Editing a nanobody against a YokE-like PH domain protein

The target is a YokE-like PH domain-containing protein from Lachnospiraceae, possibly a single domain of it.

Target sequence: MLTEEKLENLILKYDIPYNHNIALARRTTGREWVLPDTLENVKEFEKAEYFYVCFSEQGICIFPALENWNSGEPLVFGWKQITGFEVKKGWFTENDLRLSSGKVRLRLKLVKKMANNSWVRENMIFLDSVNYYRR

Starting nanobody, numbered sequentially along its 117 residues: QVQLVESGGGLVQSGDSLRLSCTASGRDFSNFTRGWYRQAPGKRRELVADITSSGIANYADSVKGRFTISRDNTKDTVYLQMNSLKPEDTAVYYCNAFNWFEREEYWGKGTQVTVSS

The site on the target takes in helical residues Leu12 to Tyr14 and Gln81, loop residues Asp15 to Pro17 and Gln58, and strand residues including Gly59, Ile60 and Val76 to Gly78. All structures and binding outcomes here are computed, not measured. Each trial edits the baseline, meaning the best design so far.

Trial 1 is N99I, in CDR3, where Asn99 hydrogen-bonds to the target's Gln58. Honestly, the mutant looks like a step backward in predicted binding. No reliable pose emerges, though isoleucine's side chain cannot make that bond, which may be the cost.

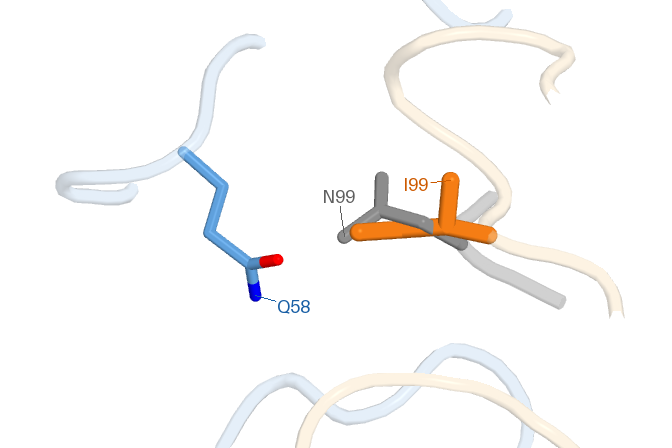
N99I beside the target's Gln58, with the old side chain gray, the new one orange and target residues blue. Throughout, dashed lines are the polar contacts of just the one model drawn; the description keeps to bonds found in a majority of the models.

Trial 2 is S53D+N99S. Ser53, in CDR2, rests against the target's Asp15 and hydrogen-bonds to it, while Asn99 bonds to Gln58. The pair greatly weakens predicted binding, and the pose is uncertain. An aspartate might repel Asp15, and serine might fall short of Gln58, but the effects cannot be separated.

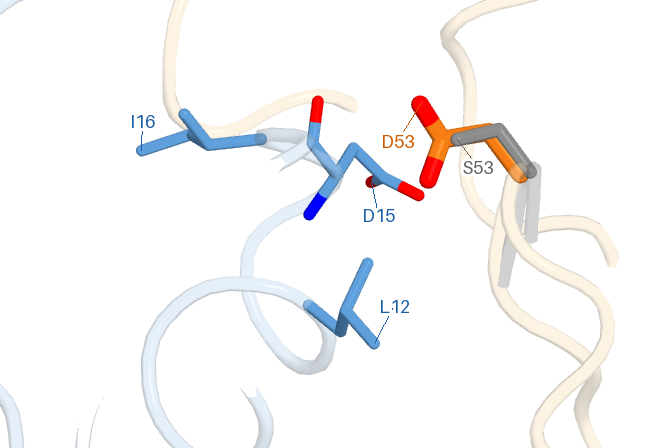
S53D near the target's Leu12, Asp15 and Ile16, with the variant laid onto the earlier pose.

Trial 3 is T52R, in CDR2, where Thr52 lies against the target's Lys13. As far as predicted binding goes, it is detrimental. Arg52 bonds to the backbone of Lys13 and touches Asp15, and the binder's Phe101 picks up Cys61. However, Ser53 stops packing on Asp15, and Phe101 loses its backbone bond with Gly78. The long side chain may nudge the binder out of register.

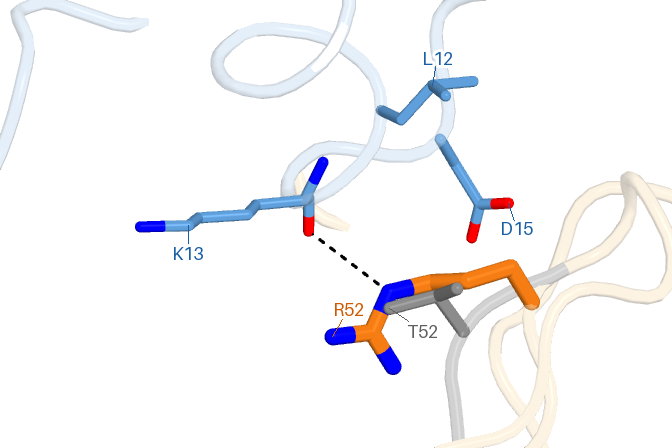
T52R with the target's Leu12, Lys13 and Asp15.

Trial 4 is N31S, in CDR1, where Asn31 leans on the target's Gln58. Think of it as a downgrade to predicted binding. The placement is too uncertain to read, but the shorter serine may give up that contact.

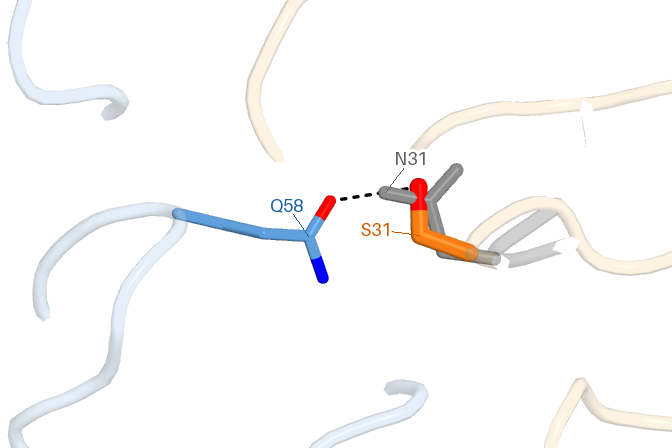
N31S beside the target's Gln58.

Trial 5 is S54F, in CDR2, where Ser54 only grazes the target's Leu12. Computed against the baseline, the outcome is strongly positive for binding. Phe54 spreads across Leu12, Asp15, Ile16 and Pro17, and the likely gain is burial of a mostly nonpolar patch that serine leaves open. The rest adjusts: Thr52 shifts from Lys13 to Leu12, Trp100 bonds to the backbone of Lys13, and Phe101 reaches Cys61, while Asn31 and Ser53 lose packing. S54F joins the baseline.

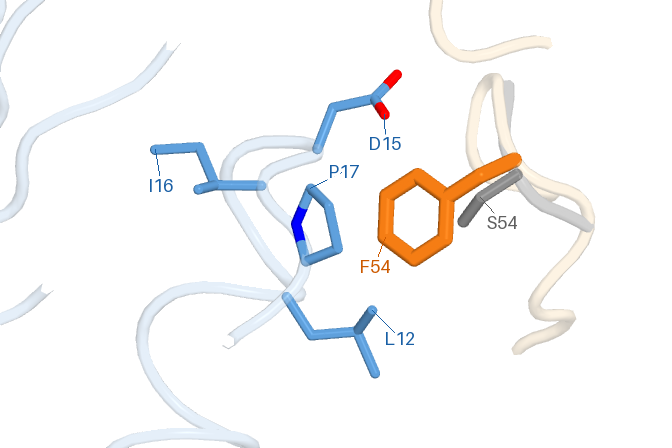
S54F with the target's Leu12, Asp15, Ile16 and Pro17, the old binder laid onto the new pose.

Trial 6 is N99S+R103Y, both in CDR3. Asn99 bonds to the target's Gln58, and Arg103 to the backbone of Val76. Honestly, this looks like a long step backward in predicted binding. There is no dependable pose. Both hydrogen bonds are at risk, so either edit could be responsible.

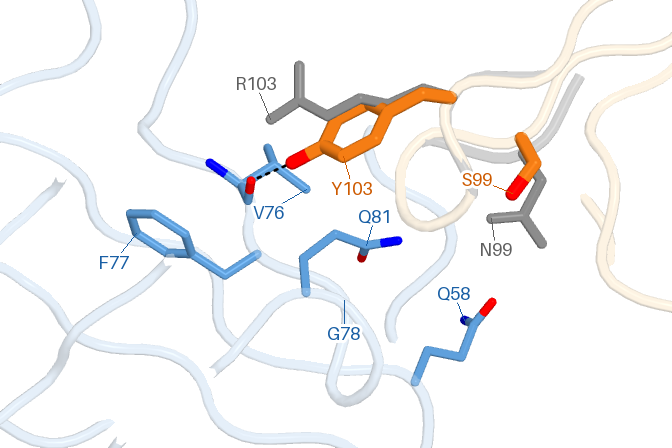
R103Y and N99S with the target's Gln58, Val76, Phe77, Gly78 and Gln81.

Trial 7 is T52D, replacing a threonine that now sits against the target's Leu12 and Asp15. It sharply weakens predicted binding. The binder has no settled placement, but a negative charge between a leucine and another aspartate is plausibly both poorly solvated and repelled.

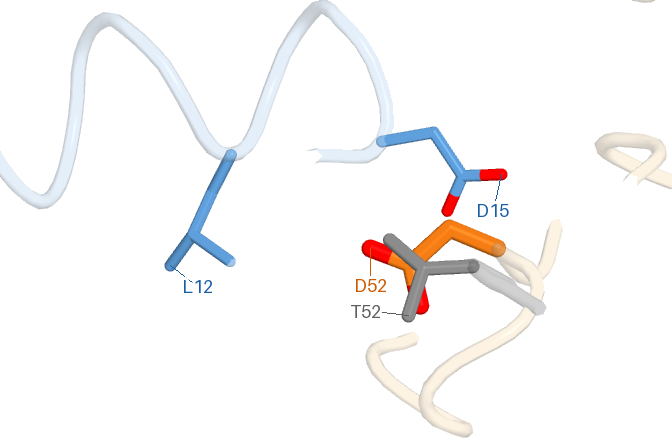
T52D with the target's Leu12 and Asp15.

Trial 8 is R103L, changing the arginine that bonds to the backbone of the target's Val76. As far as predicted binding goes, it is highly detrimental. Leu103 makes no lasting contact, and Thr52 slips from Leu12 back to Lys13. The position seems to need a long hydrogen-bond donor, which leucine is not.

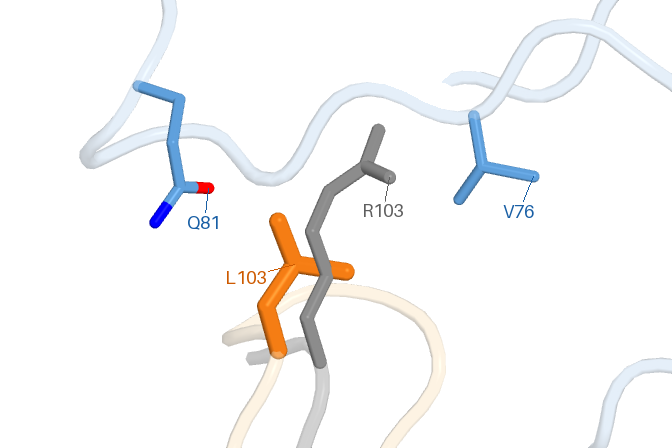
R103L with the target's Val76 and Gln81.

Trial 9 is F54R, changing the ring that covers the target's Leu12, Asp15, Ile16 and Pro17. Think of it as a major downgrade to predicted binding. Arg54 keeps only Pro17. The binder's Thr52 and Ile56 come off Leu12, and Thr33 loses a backbone hydrogen bond to Asp15. Despite the acid nearby, this patch appears to prefer a flat nonpolar surface to a positive charge.

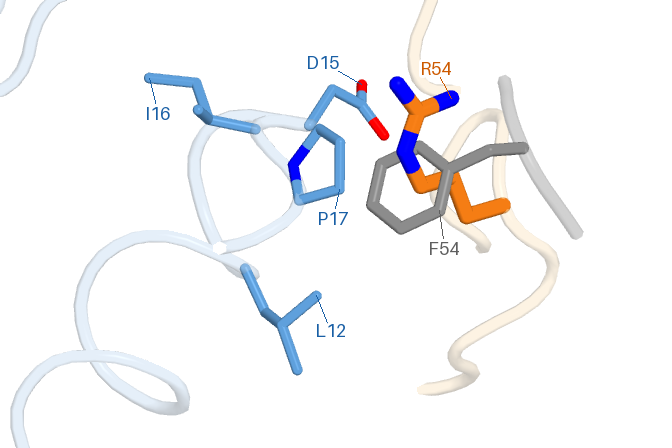
F54R with the target's Leu12, Asp15, Ile16 and Pro17.

Trial 10 is N31D+F54N. Asn31 now just brushes the target's Asp15 and Gln58, while Phe54 covers the patch around Leu12. Computed against the baseline, the outcome is strongly negative for binding, with no trustworthy pose. Losing the ring would fit the other results at position 54, though a new acid near Asp15 may also contribute.

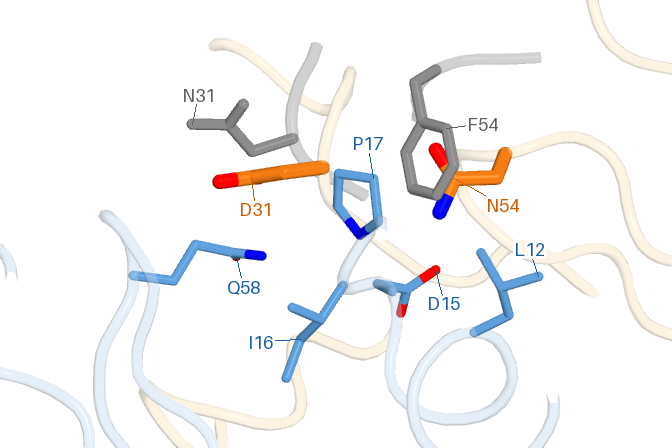
F54N and N31D with the target's Leu12, Asp15, Ile16, Pro17 and Gln58.

Trial 11 is N31F+I56L+F101P. Asn31 is at the fringe, and Ile56, in CDR2, touches the target's Leu12. Phe101, in CDR3, nestles among Ile16, Gln58, Gly59, Cys61, Val76 and Gly78, with a backbone hydrogen bond to Gln81. Honestly, the mutant looks like a big step backward in predicted binding. The pose is unresolved. Proline removes a well-packed ring and constrains the loop, making it a suspect, but it is not tested alone.

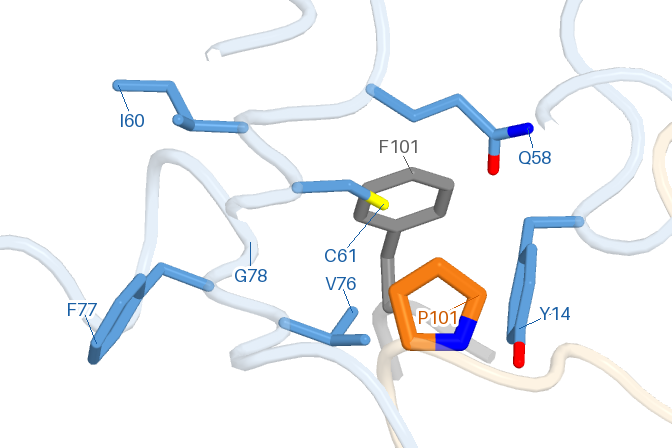
F101P with the target's Tyr14, Gln58, Ile60, Cys61, Val76, Phe77 and Gly78, the variant laid onto the earlier pose.

Trial 12 is I56L+F101L, again changing the residue on the target's Leu12 and the ring among its strands. The pair greatly weakens predicted binding, and no convincing pose forms. Leucine may not fill the space that phenylalanine does, although I56L is shared with the previous trial and could matter in both.

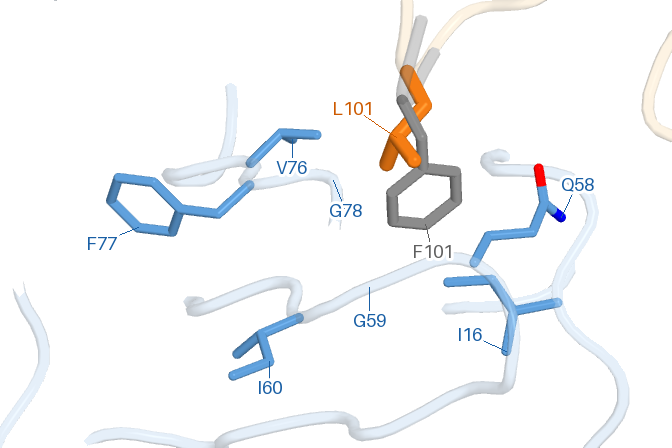
F101L with the target's Ile16, Gln58, Gly59, Ile60, Val76, Phe77 and Gly78.

Trial 13 is T52S+R103K. Thr52 touches the target's Leu12 and Asp15, and Arg103 bonds to the backbone of Val76. As far as predicted binding goes, the pair is beneficial. Ser52 hydrogen-bonds to the backbone of Leu12 and rests on Lys13, while Lys103 preserves the Val76 bond. Ile56 gains Lys13 and Trp100 gains Glu73, although Asn99 and Trp100 lose hydrogen bonds and Phe101 leaves Cys61. Dropping a methyl group may let the hydroxyl at 52 sit closer, but neither edit can take sole credit. Both enter the baseline.

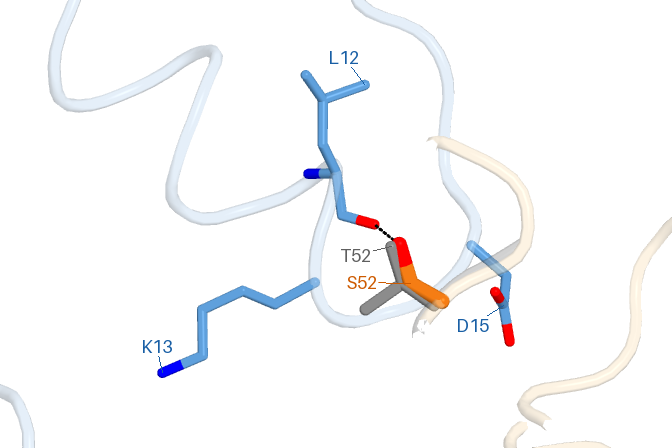
T52S with the target's Leu12, Lys13 and Asp15, the old binder laid onto the new pose.

Trial 14 is R34M+F98Y+E105S. Arg34 in CDR1 and Glu105 in CDR3 make no consistent target contact, and Phe98 in CDR3 only skims the target's Asp15. Think of the set as an upgrade to predicted binding. The new residues engage the target no more than the old ones, but Asn99 recovers its bond to Gln58. Direct contacts do not explain the gain, which could reflect how the loops are supported. All these edits carry forward.

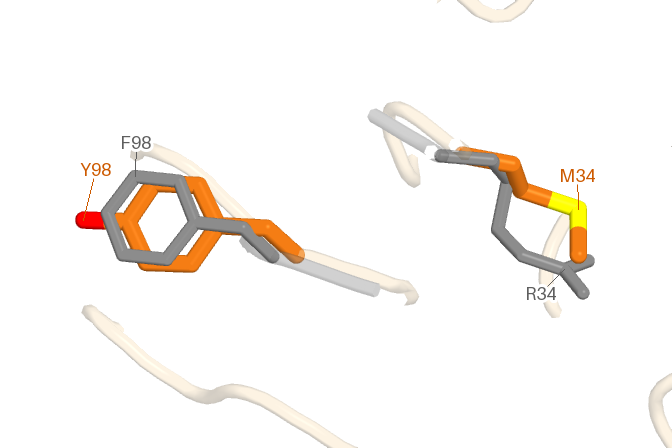
F98Y and R34M, with no target residue close enough to draw.

Trial 15 is T33R+N99H+S105N. Thr33, in CDR1, has backbone and side-chain hydrogen bonds with the target's Asp15, Asn99 bonds to Gln58, and Ser105 is clear of the target. Computed against the baseline, the outcome is strongly negative for binding. His99 keeps the Gln58 bond, Asn105 stays clear, and Phe101 regains Cys61, but Arg33 only grazes Lys13 and Asp15. The lost Asp15 bonds are the likeliest cause, though T33R is not isolated.

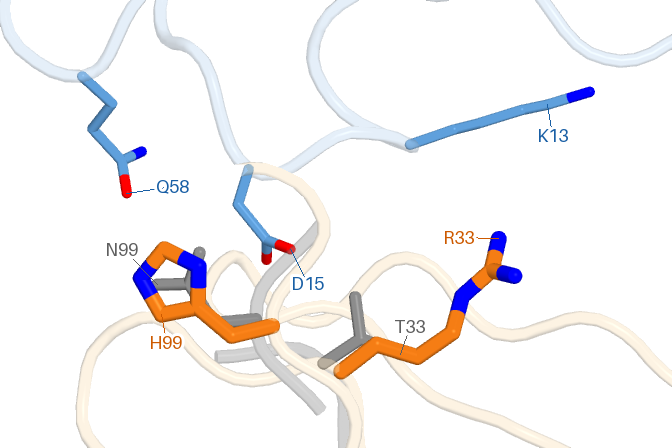
T33R and N99H with the target's Lys13, Asp15 and Gln58.

The best design comes from trial 14 and carries R34M+T52S+S54F+F98Y+R103K+E105S. Its modelled interface is confident, and its predicted binding is far better than that of the start.

Final sequence: QVQLVESGGGLVQSGDSLRLSCTASGRDFSNFTMGWYRQAPGKRRELVADISSFGIANYADSVKGRFTISRDNTKDTVYLQMNSLKPEDTAVYYCNAYNWFEKESYWGKGTQVTVSS

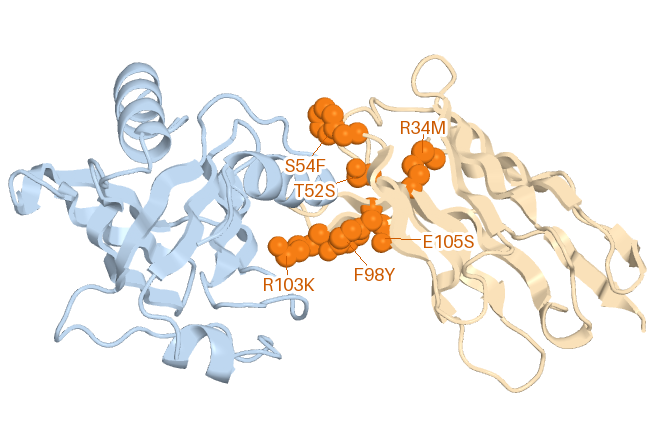
The whole final complex, with the target pale blue, the binder pale orange and side chains that differ from the start as orange spheres.

The predictions favor a binder that places aromatic rings on separate parts of this target. Phe54 covers the patch from Leu12 to Pro17, the clearest single gain, with Ile56 alongside on Leu12 and Lys13. Phe101 fills the space bounded by Ile16, Gln58 to Ile60, Val76 and Gly78, though it is only ever changed together with other residues. Trp100, never edited, rests on Tyr14.

Around the rings, the predictions favor small, neutral hydrogen-bonding side chains: Thr33 and Ser53 for the target's Asp15, Ser52 for the backbone of Leu12, and Asn99 for Gln58, with Asn31 packed beside it. Position 103 suits a long, positive donor such as lysine or arginine that reaches the backbone of Val76.

They disfavor acids near the target's Asp15, yet arginine at 33, 52 or 54 also appears only in poorer designs, so opposite charge alone seems insufficient. Also best avoided, on these predictions, are aliphatic residues at 99 or 103 and the loss of the ring at 54 or 101.